# A minibinder and its variants against a Clostridium HypA protein

The starting design was a minibinder of 91 residues that laid its first strand alongside a strand of its target, a hydrogenase expression/synthesis HypA family protein from Clostridium.

Target sequence: MHDTYLIDRIWAKVQEVCIENKFEKLTKLVVTVDNNSHVNKENLYDYITKYNNNLVDENIEIVVERQPIDEQTAIIKLLEGDVSDC

Starting design: NEEEEPENSRIILLVIILTPKGKFFSFIVVISKDGIEVEIEAEKGKEEAEKVKEKVLKIGKKEKSRDKIARKAQKLMDELQKAIQEILKQQ

Structure prediction before any mutation:
């Protein structure tokens, strides 16, 4: 019953992808969750910024979409970010 | 390496499905100045994902605009997402 588990899984996977793609800053994140999910823009933003990661700042754009998908399921749809390599 | 540009950016389109049972599906399209890369991690639905990968790579060969590539790829990935969700339901 603790929906923070889903937020933690979302953030863990997002960080993994960002590291693999050499992101210095994540600027946009789009996630789809089920219609009844406790995950929303505000709590996802609070979770991501609370840990004071060098990956995000206060200006990150977070979009949370709702669709009739299974409970406790999340779909990560889009990451945009700044990278260090040419 | 210190001359690397801060405005270098990447668009990553994803269908990463995270379920409560710990199952997942991962289809990742990276669009950058260097081209298009596609990565697939899937126990189920890999055949469907491979078909979409082929289509996305073809789009990248024909289109020069990253925005157009992203828009066309997103359309295909929305269809893939729907197909994979159906497959994962059939537990």
């Amino acid at each position: 019953m603790h929906d923070t588990y889903l937020i933690d899984r979302i953030w863990a996977k997002v960080q993994e992808v960002c590291i693999e793609n050499k992101f210095e800053k994540l600027t946009k994140l789009v996630v789809t969750v089920d219609n009844n999910s406790h995950v929303n823009k505000e709590n996802l933003y609070d979770y991501i910024t609370k840990y004071n990661n060098n990956l995000v700042d206060e200006n990150i754009e977070i979009v949370v979409e709702r669709q009739p998908i299974d409970e406790q399921t999340a779909i990560i749809k889009l990451l945009e970010g700044d990278v260090s390599d040419c | 390496n210190e001359e690397e540009e801060p405005e270098n950016s990447r668009i990553i389109l994803l269908v990463i499905i995270l379920t409560p049972k710990g199952k997942f599906f991962s289809f990742i399209v990276v669009i950058s100045k260097d081209g298009i890369e596609v990565e697939i991690e899937a126990e189920k639905g890999k055949e469907e994902a491979e078909k979409v990968k082929e289509k996305v790579l073809k789009i990248g060969k024909k289109e020069k605009s990253r925005d157009k590539i992203a828009r066309k790829a997103q359309k295909l990935m929305d269809e893939l997402q729907k197909a994979i969700q159906e497959i994962l339901k059939q537990q």

Backbone hydrogen bonds joined binder residues between Asn8 and Leu18 to the target stretch from Ala74 to Val83. Along this seam, the binder's Arg10, Ile12, Leu14, Ile16 and Leu18 faced a surface that included the target's Ile10, Val17, Phe23 and Ile76. From the binder's second helix, Asp78 and Gln81 reached target Lys77.

Every structure and outcome here is a computed prediction, with no experimental measurement behind it. Each trial modified the parent sequence, meaning the best design up to that point.

## Trial 1: T19E

The replacement T19E left predicted affinity about the same and was not kept. At the end of the binder's first strand, both threonine and glutamate hydrogen-bonded to target Arg9 through their backbone, which may be why the side chain mattered little.

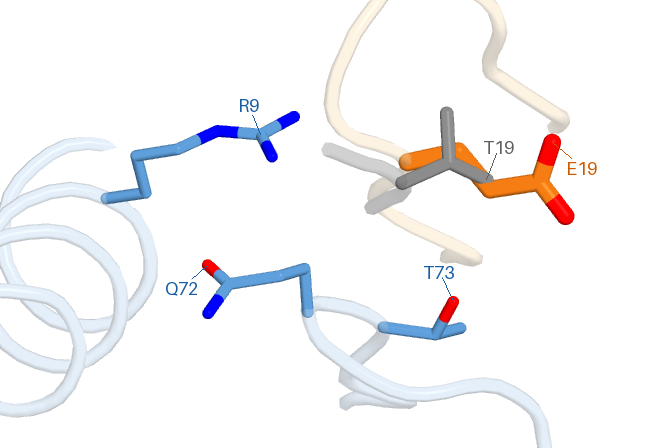
T19E beside target Arg9, Gln72 and Thr73, with the old side chain in gray, the new one in orange and target residues in blue. These views use one predicted model apiece and draw its polar contacts as dashes; only those that persist from model to model count as bonds in the text.

## Trial 2: I12L

I12L was predicted to boost binding and became part of the parent sequence. Leucine preserved this strand position's backbone bond to target Leu79 and its contacts with Asn21 and Phe23, while trading Val17 for packing against Leu79. Binder Leu14 also left target Val17, but binder Ile28 now met it, and binder Ile11 reached target Glu80. Moving the side chain's branch outward probably suited this hydrophobic patch.

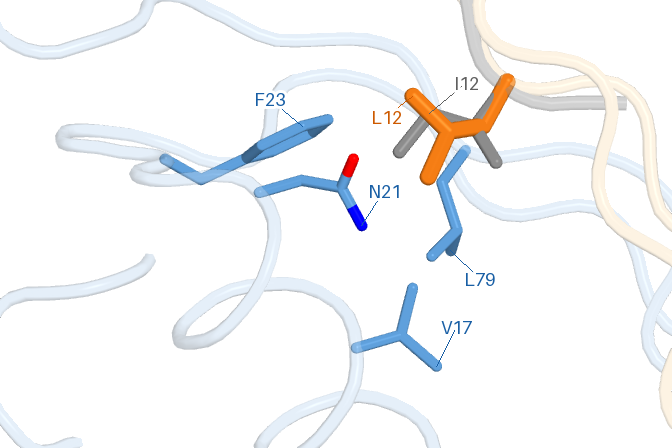
I12L among target Val17, Asn21, Phe23 and Leu79.

## Trial 3: G22F

The calculation was indifferent to G22F, so the parent sequence stood. Gly22, in a binder loop, had only grazed target Arg9, and the phenylalanine ring found no lasting partner on the target.

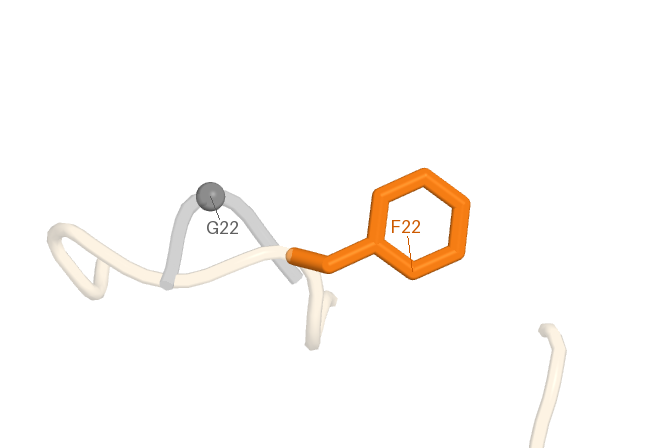
G22F, with the old binder overlaid on the new pose and no target residue near enough to draw.

## Trial 4: G22L

With G22L, predicted binding hardly moved, and glycine stayed. Leucine made no consistent target contact, although binder Thr19 gained one with target Thr73. This loop position seemed poorly placed to use a hydrophobic side chain.

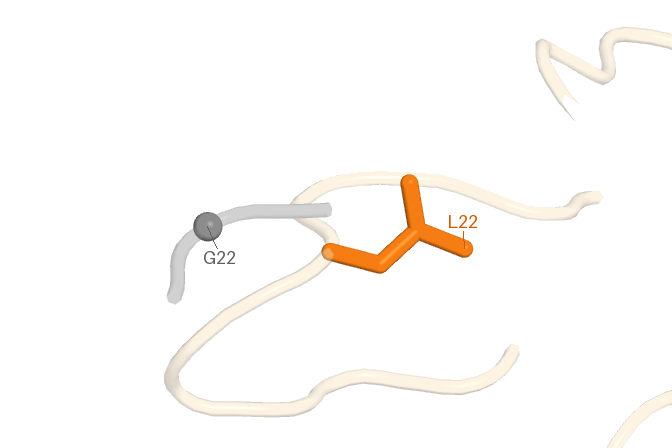
G22L, with the old binder superimposed on the new pose and no target residue within drawing range.

## Trial 5: L14F

L14F was strongly disfavored by the calculation and was dropped. In the middle of the binder's pairing strand, Leu14 had rested against target Ile76 through Leu79. Phenylalanine kept the backbone bond to target Lys77 but no longer packed against that residue. Binder Gln81 lost its hydrogen bond to the same lysine, and binder Ile28 left target Val17, suggesting that the ring crowded its surroundings.

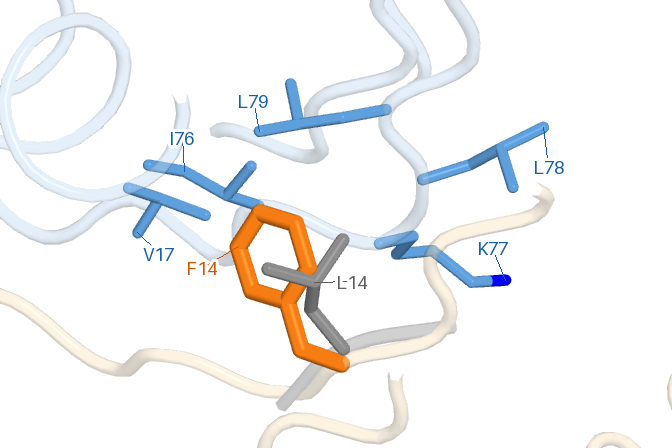
L14F with target Val17, Ile76, Lys77, Leu78 and Leu79.

## Trial 6: L12I and K89H

Predicted affinity decreased with L12I and K89H together, and neither was retained. Binder Ile12 resumed its earlier packing, against target Val17 in place of Leu79. On the binder's second helix, His89 hydrogen-bonded to target Asp70, which lysine had only brushed. Given trial 2, the return to isoleucine was the likely cause, though histidine was not tried alone.

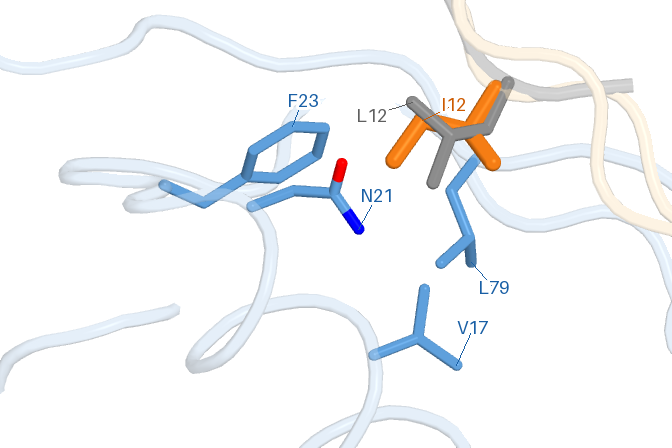
L12I among target Val17, Asn21, Phe23 and Leu79.

## Trial 7: I11W

The replacement I11W was predicted to diminish binding and was set aside. Ile11, on the binder's first strand, had leaned against target Glu80. Tryptophan kept that contact and added a hydrogen bond to it, so the contacts did not explain the decline.

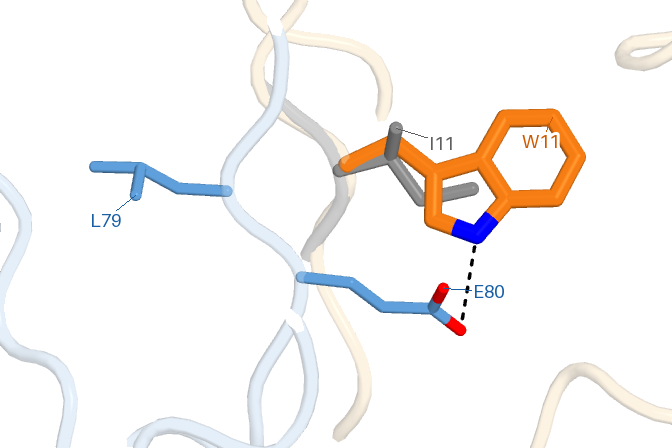
I11W next to target Leu79 and Glu80.

## Trial 8: I16W and T19W

Combining I16W with T19W sharply decreased predicted affinity, and both were discarded. Binder Trp16 maintained isoleucine's contacts with target Lys13 and Ile76, while binder Trp19 gave up the backbone bond to target Arg9 and lay against Asp70 and Thr73. Binder Leu18 also lost target Ile10, and binder Gln81 its bond to target Lys77. Added bulk may have strained the seam, but neither replacement could be singled out.

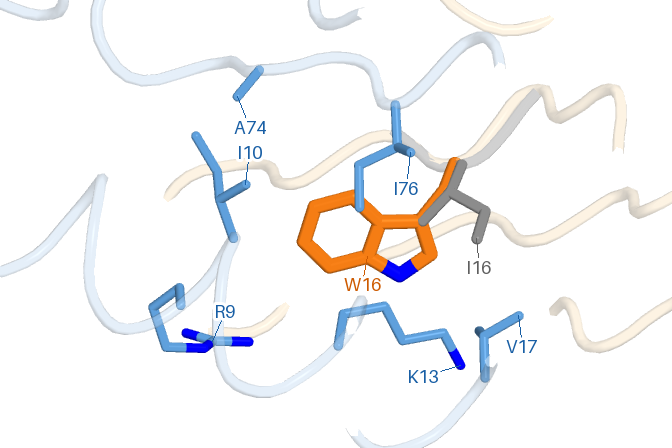
I16W with nearby target residues, including Ile10, Lys13 and Ile76.

## Trial 9: L18I

L18I came out about even in the calculation, so leucine remained. Isoleucine held this strand position's contacts with target Arg9, Ile10 and Ala74 and also reached Lys13 and Ile76. Either aliphatic shape apparently served here.

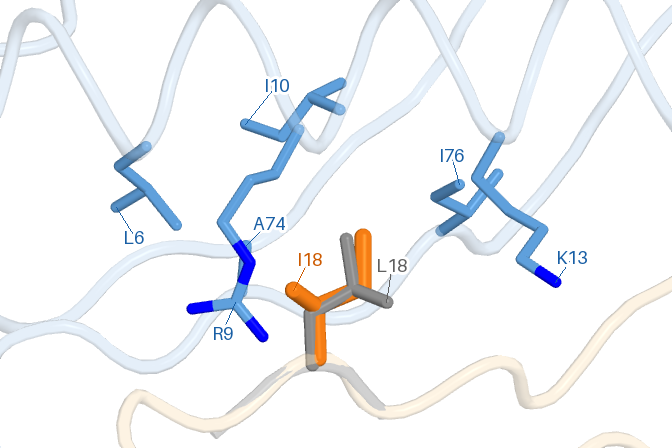
L18I surrounded by target Leu6, Arg9, Ile10, Lys13, Ala74 and Ile76.

## Trial 10: E39R

Predicted binding was essentially unchanged by E39R, which was not adopted. On the binder's third strand, Glu39 had sat near the similarly negative target Glu20. Arginine removed that pairing and hydrogen-bonded to target Asn21, so the apparent repulsion may have cost little.

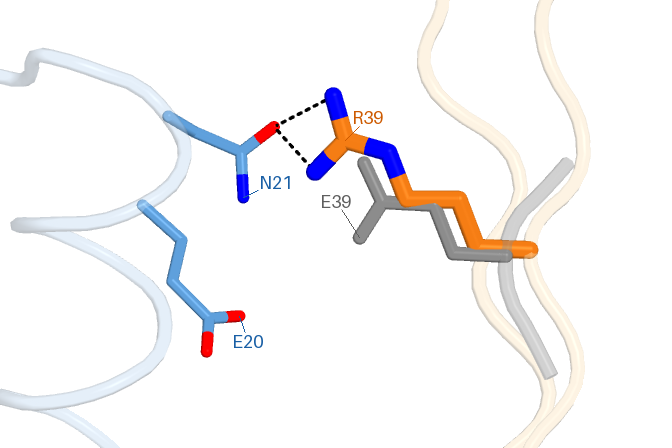
E39R near target Glu20 and Asn21.

## Trial 11: L12F

The calculation disfavored L12F, and leucine stayed. The ring still met target Asn21 and Phe23 and reached Val83, but lost both packing and backbone pairing with Leu79. The backbone bond from binder Asn8 to target Val83 also disappeared, as though the larger residue had loosened this end of the seam.

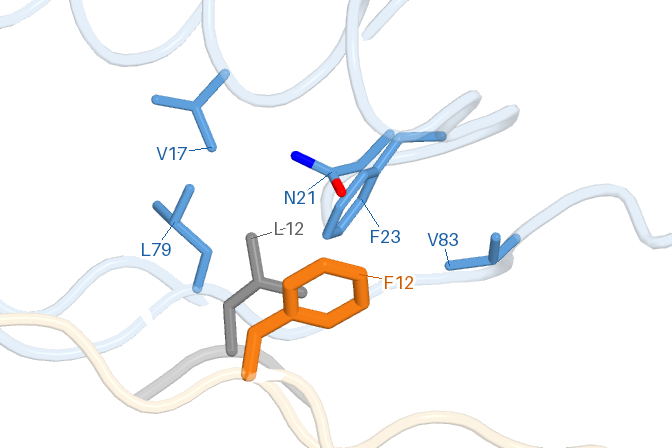
L12F among target Val17, Asn21, Phe23, Leu79 and Val83.

## Trial 12: R10V and Q85L

Predicted affinity increased with R10V and Q85L, and both entered the parent sequence. On the binder's first strand, Val10 gave up arginine's hydrogen bond to target Asn21 but kept the contacts with Phe23, Gly81 and Val83. On its second helix, Leu85 settled against target Ile75, which glutamine had only skimmed. Both put nonpolar side chains against nonpolar surface, a plausible benefit, but their contributions were not separated.

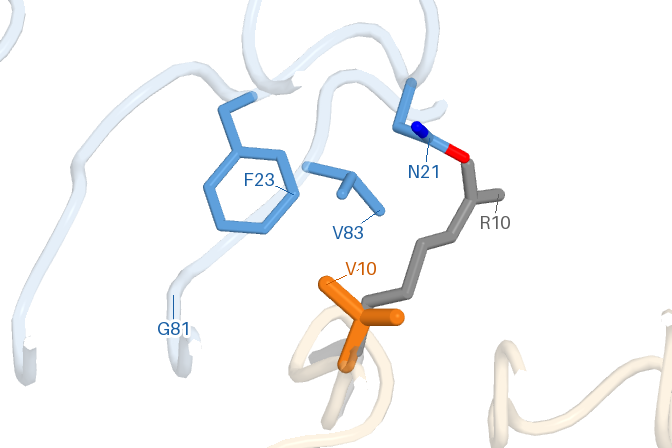
R10V beside target Asn21, Phe23, Gly81 and Val83.

## Trial 13: L13F and L85F

Together, L13F and L85F were predicted to diminish binding greatly and were not kept. On the binder's pairing strand, Phe13 made fuller contact with target Leu78 than leucine had. Binder Phe85 left target Ile75 for Ile69 and Thr73. Losing Ile75 may have mattered, though either ring could have been responsible.

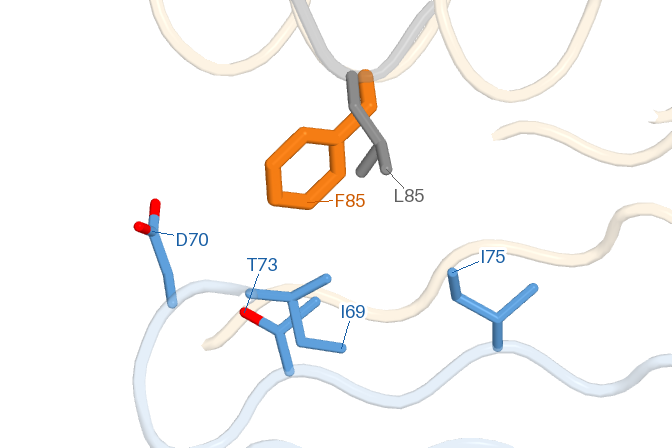
L85F with target Ile69, Asp70, Thr73 and Ile75.

## Trial 14: V15W and F24D

The pair V15W and F24D was heavily disfavored by the calculation and went no further. Binder Val15 had scarcely reached target Ile76, whereas tryptophan lay against target Ile75, a contact that binder Leu85 now lost. On the binder's second strand, Asp24 gave up phenylalanine's contact with target Lys13. Packing at target Leu78 and Val17 also suffered. Tryptophan may have displaced its neighbors, but its effect was not isolated.

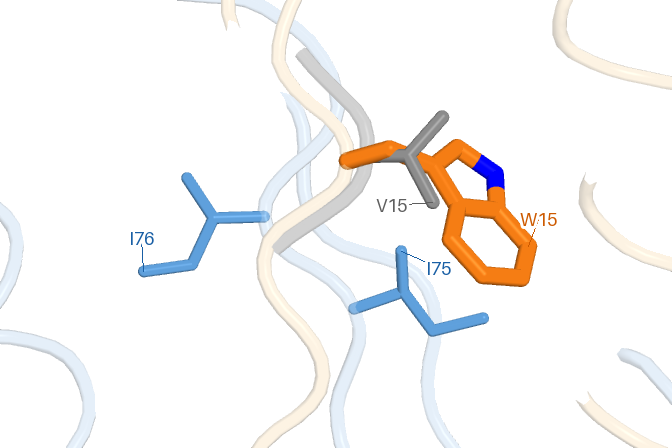
V15W beside target Ile75 and Ile76.

## Trial 15: L14Y

L14Y brought a large decrease in predicted affinity and was rejected. Tyrosine retained leucine's packing partners and added target Val17, but lost the backbone bond to target Lys77. Binder Asn8 likewise lost its backbone bond to target Val83. As with phenylalanine, an aromatic ring seemed too bulky here.

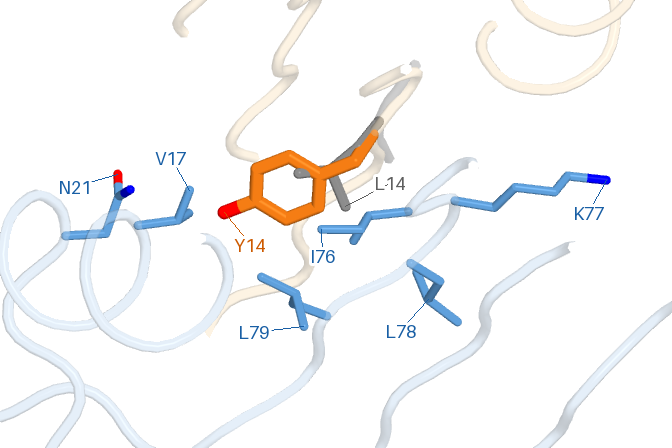
L14Y with target Val17, Asn21 and Ile76 through Leu79.

## Trial 16: F24S and V30F

F24S with V30F made no appreciable difference to predicted binding, leaving the parent sequence in place. On the binder's second strand, Ser24 lost the contact with target Lys13, while Phe30 engaged target Asn21 more fully than valine had. The effects may have been small or may have canceled.

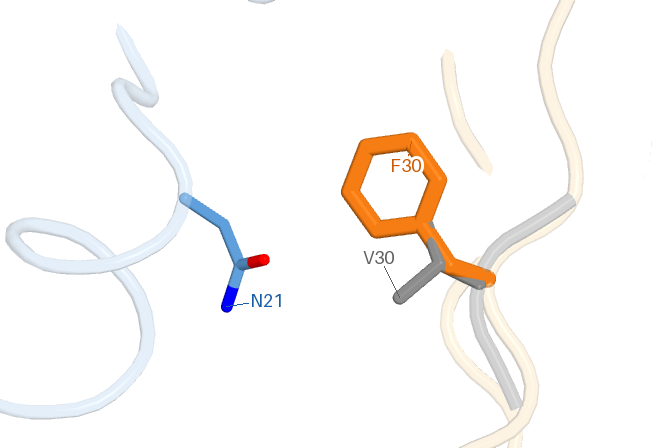
V30F next to target Asn21.

## Trial 17: L12W

Predicted affinity decreased steeply with L12W, so leucine remained. Tryptophan kept leucine's contacts, hydrogen-bonded to target Asn21 and reached Val83. However, binder Asn8 lost its backbone bond to target Val83, and binder Val10 and Ile28 parted from target Phe23 and Val17, respectively. The ring apparently made room at its neighbors' expense.

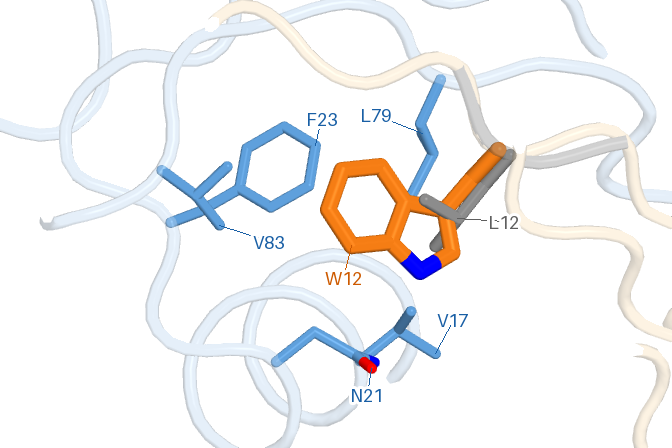
L12W among target Val17, Asn21, Phe23, Leu79 and Val83.

## Trial 18: D67R

D67R was favored by the calculation and carried forward. At this position on the binder's second helix, neither aspartate nor arginine made sustained contact with the target. Binder Val10 gained packing against target Gly81, but the contacts offered no direct explanation.

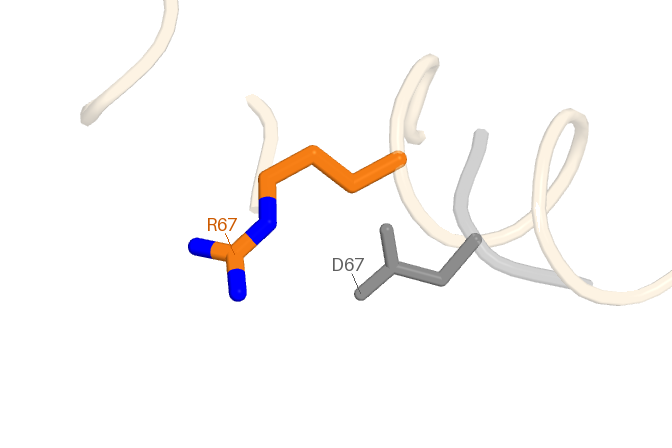
D67R, with no target residue close enough to show.

## Trial 19: T19D

T19D was neutral in the calculation, and threonine was retained. Aspartate made the same backbone bond to target Arg9, as glutamate had. Elsewhere, binder Leu18 gained packing against target Ile76, while binder Val10 lost its packing against target Gly81.

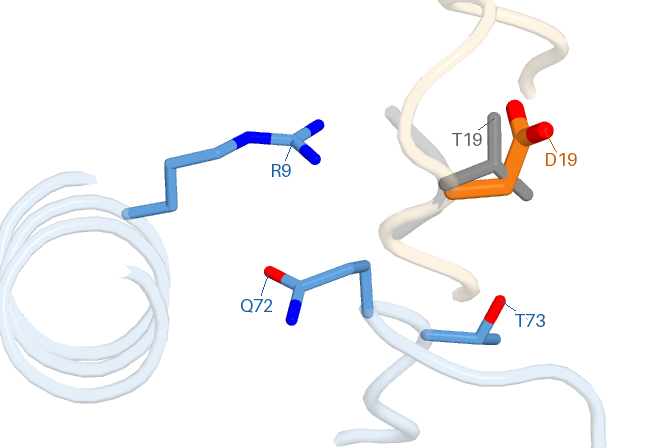
T19D beside target Arg9, Gln72 and Thr73.

## The design with R10V, I12L, D67R and Q85L

The best design overall came from trial 18. The calculation strongly favored it over the start and modelled its interface with confidence.

Final sequence: NEEEEPENSVILLLVIILTPKGKFFSFIVVISKDGIEVEIEAEKGKEEAEKVKEKVLKIGKKEKSRRKIARKAQKLMDELQKAILEILKQQ

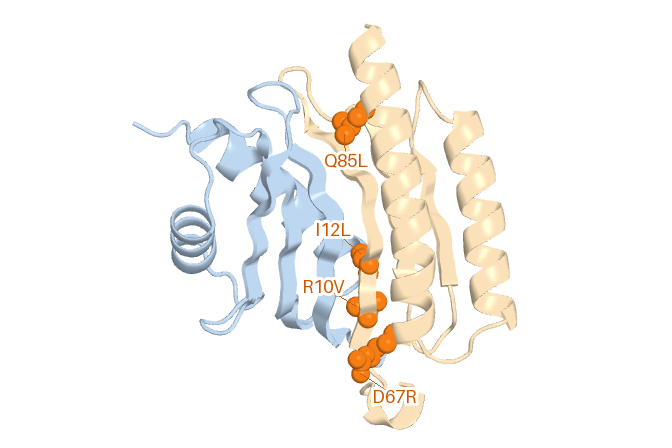
The final complex, with the target pale blue, the binder pale orange and side chains that differ from the start as orange spheres.

## What this target wants from a binder

The predictions favored a binder strand paired with target Ala74 through Val83 and lined with moderately sized aliphatic side chains. Leucine did best at binder positions 12 and 14, accompanied by Val10, Ile11, Ile16 and either leucine or isoleucine at 18. Beyond the strand, binder Ile28 covered target Val17, and binder Gln81 and Leu85 covered target Ile75. The binder's Val10 and Leu85 were supported only as a pair, and its Arg67 was favored without an evident contact.

The main thing to avoid was aromatic bulk on the pairing strand. It was disfavored at binder positions 11, 12 and 14, and in combinations involving 13, 15, 16 and 19. Hydrophobic residues at 22, acidic ones at 19 and charge reversal at 39 offered no predicted gain. Overall, the predictions favored preserving the backbone pairing and surrounding packing over adding contacts with larger side chains.